# Designing a minibinder for an exposed strand of RadB

An exposed strand offers a binder backbone hydrogen bonds, but here it lies among both nonpolar and charged side chains, so a partner has to cover greasy surface without leaving polar groups stranded. The target is the DNA repair and recombination protein RadB from Methanoculleus marisnigri. All structures and effects described here come from computation, and none has been measured.

Target sequence: MKTDRVSTGSTAFDDLLGGGLERRAITQIYGEPASGKSTLCLMAAVATLRAGNSVVYIDTEGFSVERFTQIAGENAGTLADRLYLFEPLDFAQQGTMIADAEGLLKNGHAPVGLLVMDSATALYRTELDLGREAIRKLSHHMIKLLGLAKKYDIPVLITNQIYMDVERDRVAGLGGTALEHLSKAIIRLEKKDSARRAMLRKHRSRPEGLSFDFTITEDGIRTV

Starting minibinder, 78 residues: GIFENLERRVRKLMAAGLFDIEETGRRPAEITYRARDNETGRVFDVAIVIAPEGTLLAQSEDPAAAKRLVDALRPAGR

The predicted pose of the binder on its target:
Amino acid sequence: MKTDRVSTGSTAFDDLLGGGLERRAITQIYGEPASGKSTLCLMAAVATLRAGNSVVYIDTEGFSVERFTQIAGENAGTLADRLYLFEPLDFAQQGTMIADAEGLLKNGHAPVGLLVMDSATALYRTELDLGREAIRKLSHHMIKLLGLAKKYDIPVLITNQIYMDVERDRVAGLGGTALEHLSKAIIRLEKKDSARRAMLRKHRSRPEGLSFDFTITEDGIRTV
Amino acid sequence: GIFENLERRVRKLMAAGLFDIEETGRRPAEITYRARDNETGRVFDVAIVIAPEGTLLAQSEDPAAAKRLVDALRPAGR
Repeated sequence: MKTDRVSTGSTAFDDLLGGGLERRAITQIYGEPASGKSTLCLMAAVATLRAGNSVVYIDTEGFSVERFTQIAGENAGTLADRLYLFEPLDFAQQGTMIADAEGLLKNGHAPVGLLVMDSATALYRTELDLGREAIRKLSHHMIKLLGLAKKYDIPVLITNQIYMDVERDRVAGLGGTALEHLSKAIIRLEKKDSARRAMLRKHRSRPEGLSFDFTITEDGIRTV
Repeated sequence: GIFENLERRVRKLMAAGLFDIEETGRRPAEITYRARDNETGRVFDVAIVIAPEGTLLAQSEDPAAAKRLVDALRPAGR
């Protein structure tokens, strides 16, 4: 039986999201470096692989085979056979690889159950032309991802980095309002003393501000 | 170039003795710095990105330490 949501591999994150990652939608995780964004992406990927589905994983952050193996455990090699990794070198390649990912979704040999993009914005920030044209290009990547989510009935999980706005004394994410509008659920991860906090910032049916604290462990996360 | 405003602000902070700052890398829209806060003794890395419309954005794995630098980089009169 196909459910409306796909597990993140964490009961706490699934509960925060109302049961997990919503199909036909983009879920965004944003936060500081080392706040747990990539760990959550790997956990969600492993959960989908363990459920028997394939994963498309577009990675700009430096995919760690060691970290994947820690989270996946003793079956890591078998699970990895259904993980399709794309590692774009620049922002234009990122766009091409999103389009190429559709080929894997179409063919259906091993049904893809999740598309991960970690991160959506790392290569965007290297654009020499940062004005409205760069924002339009990033929006096109997100619109393509949402189209894939809807057409193939899968969740899309993206990450974004948080920045301090030097002039305005506030935090900001790259891509700003465009990425917020295209994401149906948004979680902020933040560092809190010796732990981390996950906070729901946007969800269609759950209240903003729901949160829990956690630590990053060798095989995932542990709630505090 | 696009970094002239940022570089001027960094030079002001060093001349004031508030931070010791060394450029550690440069990309088309980003400079990375290693900074030492001379008041607290903290050493940290920070990336400064020039976003659309010339906005300066800062990111660090040590955001608490970087916040003091960010506050010091803010334009006068704000």

The binder's fourth strand pairs with the target, its Leu56 and Ala58 making backbone hydrogen bonds to target Val166 and Met164. Each candidate is built on and compared with the template, the best design up to that point.

## The paired strand and nearby loops

E61M replaces a binder loop glutamate that rests against target Pro33. Our calculations indicate that the swap is neutral toward complex formation, and it is not kept. Methionine touches the same proline, suggesting that this contact does not need a charge.

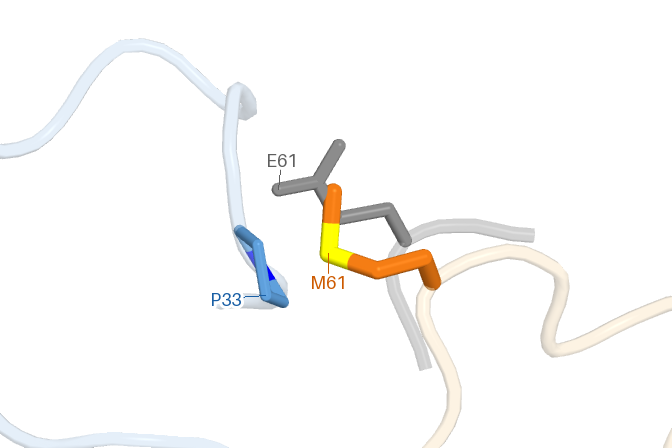
E61M beside target Pro33, with the old side chain gray, the new one orange and target residues blue. Only one of the repeated predictions is pictured each time, with dashes for its possible hydrogen bonds; the text follows the consensus of the predictions, so the two can differ.

A58P changes the fourth-strand alanine that touches target Met164 and bonds to its backbone. Predicted binding worsens sharply, and the template stands. The binder can no longer be placed reliably. Proline lacks an amide hydrogen and constrains the backbone, so it probably breaks the strand pairing.

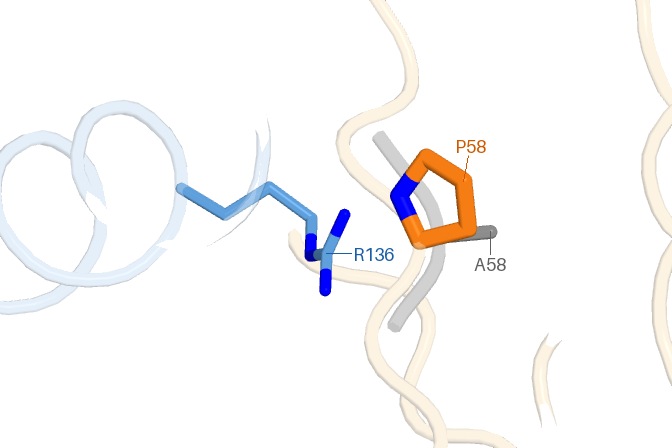
A58P, with the old binder laid onto the new pose and target Arg136 drawn.

R74V removes a loop arginine that forms a salt bridge with target Asp169 and a hydrogen bond to the backbone of target Val166. The swap seems to leave modelled affinity intact and is set aside. Valine lies against Val166, perhaps offsetting the lost polar contacts.

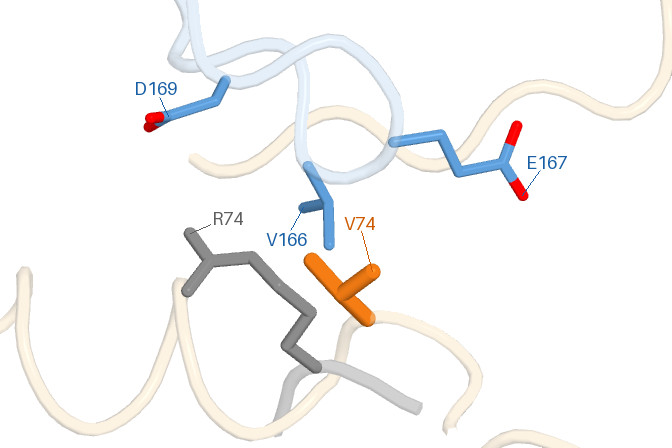
R74V with target Val166, Glu167 and Asp169.

Q59W replaces a fourth-strand glutamine that touches target Pro33, Gln161 and Tyr163 and hydrogen-bonds to target Arg125, Gln161 and the Ile162 backbone. Our calculations indicate that it favors complex formation, and this candidate becomes the template. Tryptophan gives up those bonds and settles against Arg125 and Tyr163, so covering this patch may be worth more than bonding to it.

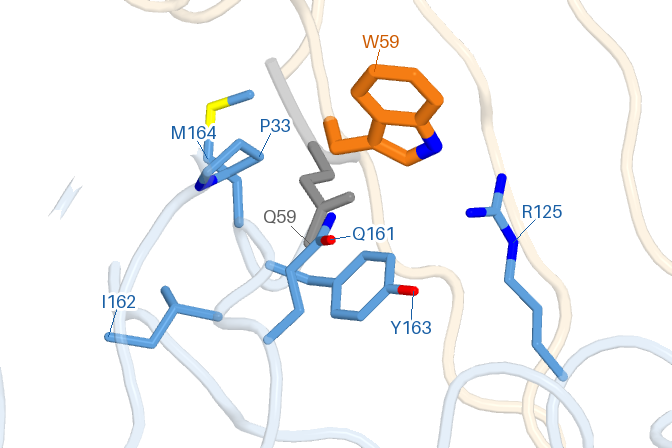
Q59W among target Pro33, Arg125, Gln161 and Tyr163.

## The rim, the sheet and the second helix

A29R lengthens a loop alanine that touches target Leu128 and Asp129. Predicted binding holds, and the template is unchanged. Arginine stays against Leu128 and makes a backbone hydrogen bond to Asp129, while binder Arg27 gains a salt bridge to that aspartate. Such polar contacts may barely repay the cost of displacing water.

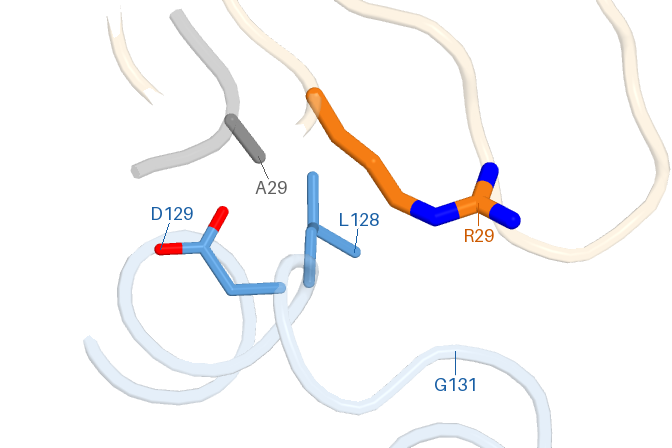
A29R with target Leu128, Asp129 and Gly131.

A58M and R74L come together. Binder Ala58 pairs with target Met164, while binder Arg74 bonds to the backbone of target Val166 and touches Glu167 and Asp169. The pair seems to diminish computed affinity greatly and is dropped. Met58 preserves the pairing and reaches Val166, Leu74 only grazes that valine, and binder Arg9 loses its salt bridge to target Glu167. Crowding at the strand or weaker contact with the acidic loop could be responsible, but neither swap is tested alone.

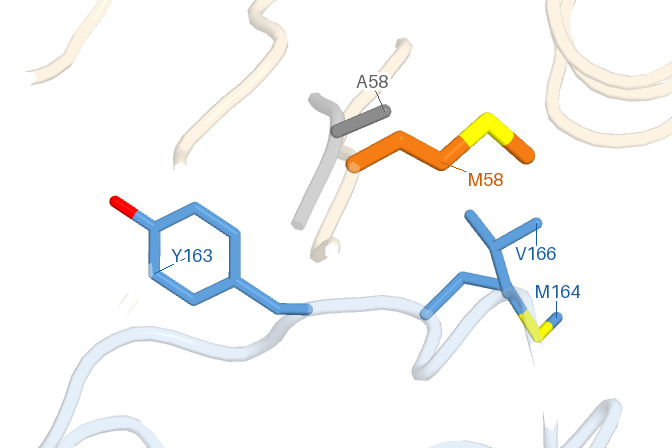
A58M with target Tyr163, Met164 and Val166.

The next candidate combines E61M with P63W. In the template, binder Glu61 has no steady partner, and Pro63, in the second helix, only brushes target Glu32 and Met164. The calculations indicate that the pair favors complex formation, and both swaps are carried forward. Trp63 hydrogen-bonds to target Glu32 and spreads over it and Ile162, Tyr163, Met164 and Val171, whereas Met61 scarcely reaches target Pro33. Since E61M alone is neutral in the starting design, the gain probably comes from tryptophan covering this largely nonpolar patch.

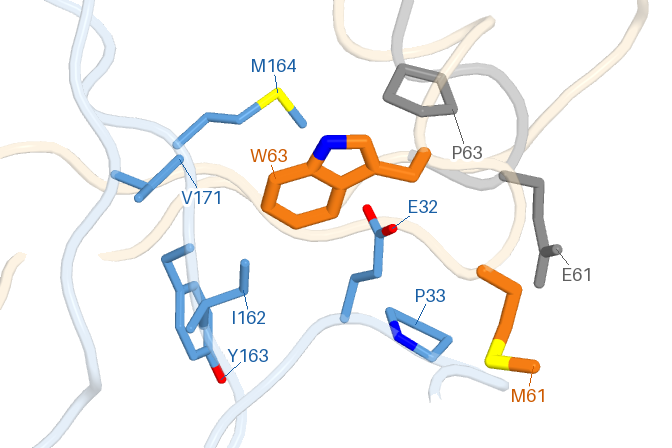
P63W and E61M with target Glu32, Pro33, Ile162, Tyr163, Met164 and Val171.

A47Y and L56M alter a third-strand alanine that grazes target Arg125 and the fourth-strand leucine paired with target Val166. Predicted binding worsens greatly, and neither is kept. The new residues make much the same contacts as the old, so these do not explain the drop. Elsewhere, binder Arg9 loses target Glu167 and binder Ala29 loses target Asp129, which may reflect a shifted fit caused by either swap.

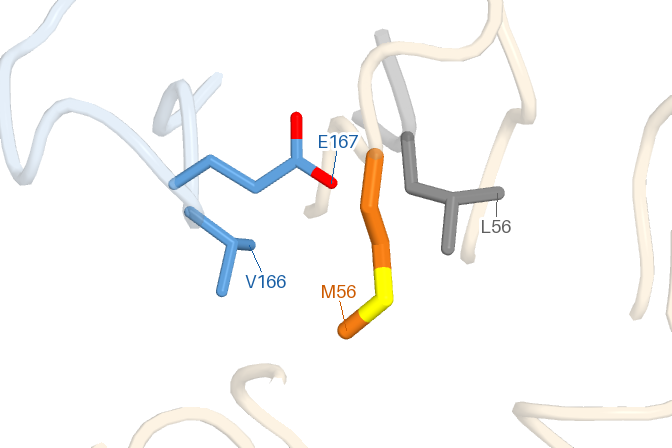
L56M with target Val166 and Glu167.

W63E exchanges the helix tryptophan, which covers target Glu32 and the patch around Ile162, for an acid. It seems to diminish modelled affinity, so tryptophan stays. Glutamate touches only Glu32, and probably pays both for approaching a like charge and for uncovering the nonpolar surface.

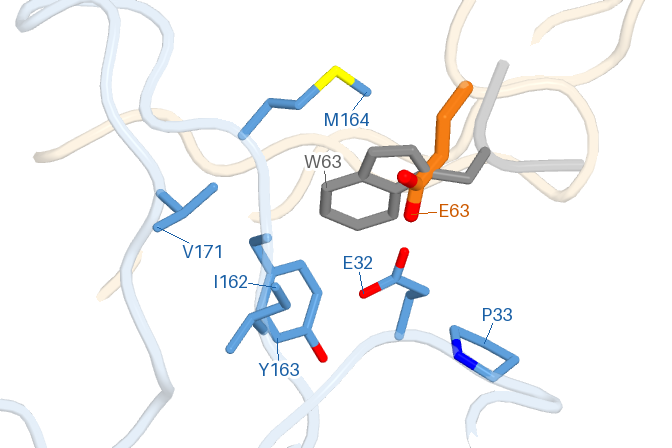
W63E with target Glu32, Ile162, Tyr163, Met164 and Val171.

A29N changes the loop alanine that touches target Leu128 and Asp129 and now makes a backbone hydrogen bond to the latter. Our calculations indicate that it disfavors complex formation, and alanine is retained. Asparagine touches both residues and bonds to the Leu128 backbone, while binder Pro28 leaves Asp129. With arginine tolerated here, neither size nor these contacts clearly explains the loss.

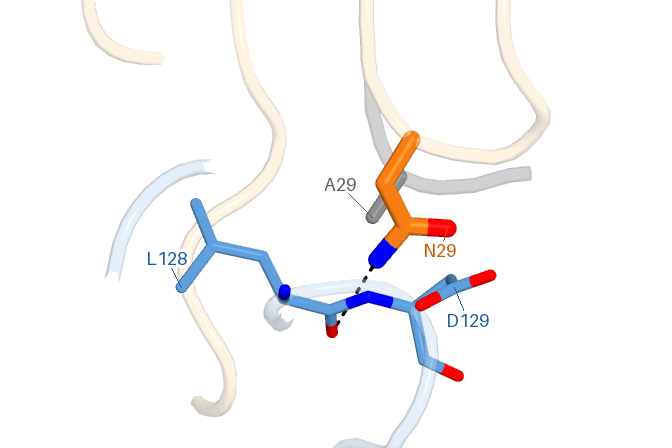
A29N with target Leu128 and Asp129.

## The surface around target Pro33 and Tyr163

W59L shrinks the strand tryptophan, which in this template lies against target Pro33, Gln161 and Tyr163. Predicted binding improves slightly, making this the new template. Leucine keeps the same partners, and binder Trp63 now reaches Pro33 too. The smaller side chain may leave that ring more room to settle.

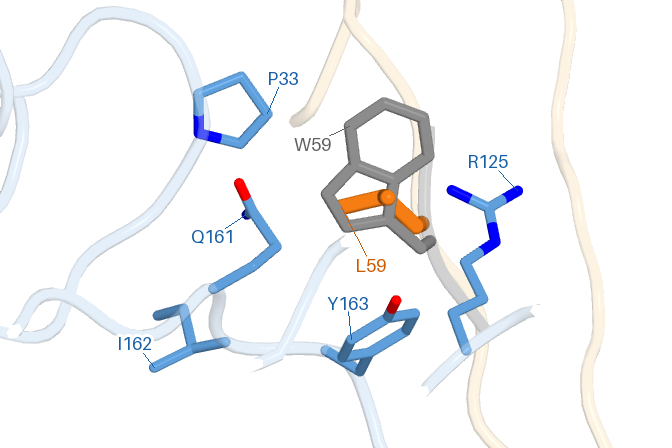
W59L among target Pro33, Gln161 and Tyr163.

W63F replaces the tryptophan that bonds to target Glu32 and covers Pro33, Ile162, Tyr163, Met164 and Val171. It seems to leave computed affinity intact, and the template stands. Phenylalanine still touches Glu32, Ile162, Met164 and Val171 without the hydrogen bond, suggesting that aromatic coverage is what matters most.

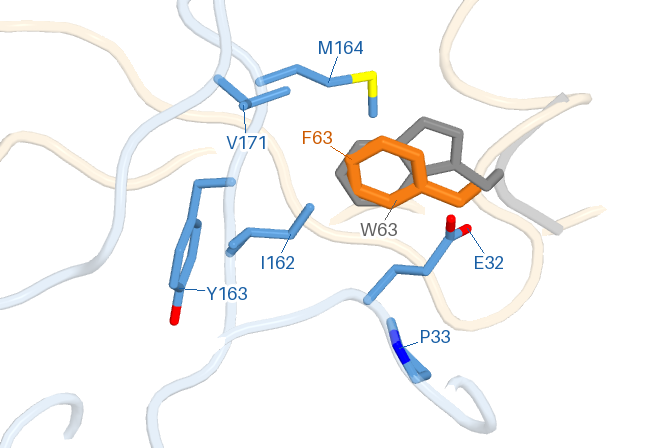
W63F with target Glu32, Pro33, Ile162, Tyr163, Met164 and Val171.

L59I puts an isomer in place of the leucine touching target Pro33, Gln161 and Tyr163. Our calculations indicate that it is neutral toward complex formation, and leucine remains. Isoleucine keeps Gln161 and Tyr163 but not Pro33, so the position appears to accept several nonpolar shapes.

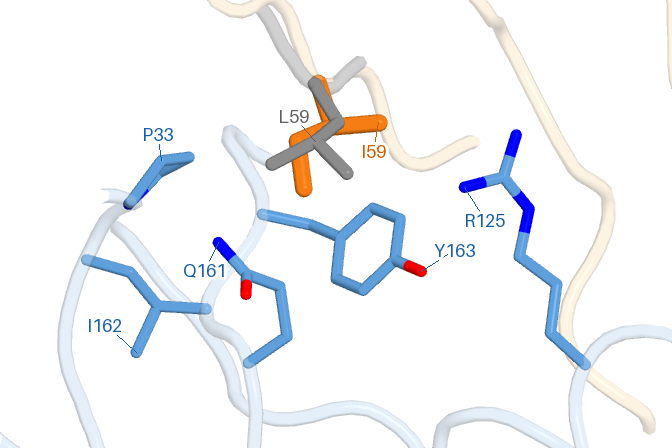
L59I among target Pro33, Gln161 and Tyr163.

L59N trades that leucine, with the same partners, for an amide of similar size. Predicted binding worsens, and the swap is discarded. Asparagine touches target Gln161 and Tyr163 as isoleucine does, and adds a hydrogen bond to Gln161. As with the original glutamine, burying a polar group probably costs more than its bonding returns.

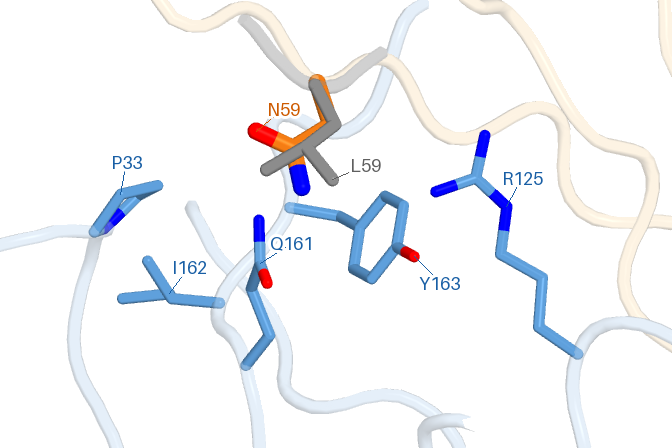
L59N among target Pro33, Gln161 and Tyr163.

## The whole interface

The best design carries Q59L, E61M and P63W. It is predicted to bind far better than the start, with a confidently modelled interface.

Final sequence: GIFENLERRVRKLMAAGLFDIEETGRRPAEITYRARDNETGRVFDVAIVIAPEGTLLALSMDWAAAKRLVDALRPAGR

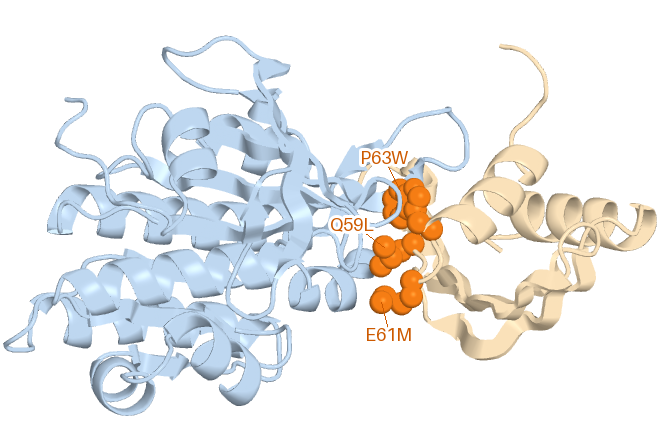
The final complex, with the target pale blue, the binder pale orange and side chains that differ from the start as orange spheres.

The predictions favor a binder strand that pairs through positions 56 and 58 with target Val166 and Met164. They favor a nonpolar residue such as leucine or isoleucine at binder position 59, against target Gln161 and Tyr163, and tryptophan or phenylalanine at 63, over target Ile162, Met164 and Val171. The binder's loops allow some latitude: 61 accepts glutamate or methionine, 74 arginine or valine, and 29 alanine or arginine.

They disfavor proline at 58, an amide side chain at 59, glutamate at 63 beside target Glu32, and asparagine at 29. The pairs A58M with R74L and A47Y with L56M are also strongly disfavored, though the share of each swap is unresolved.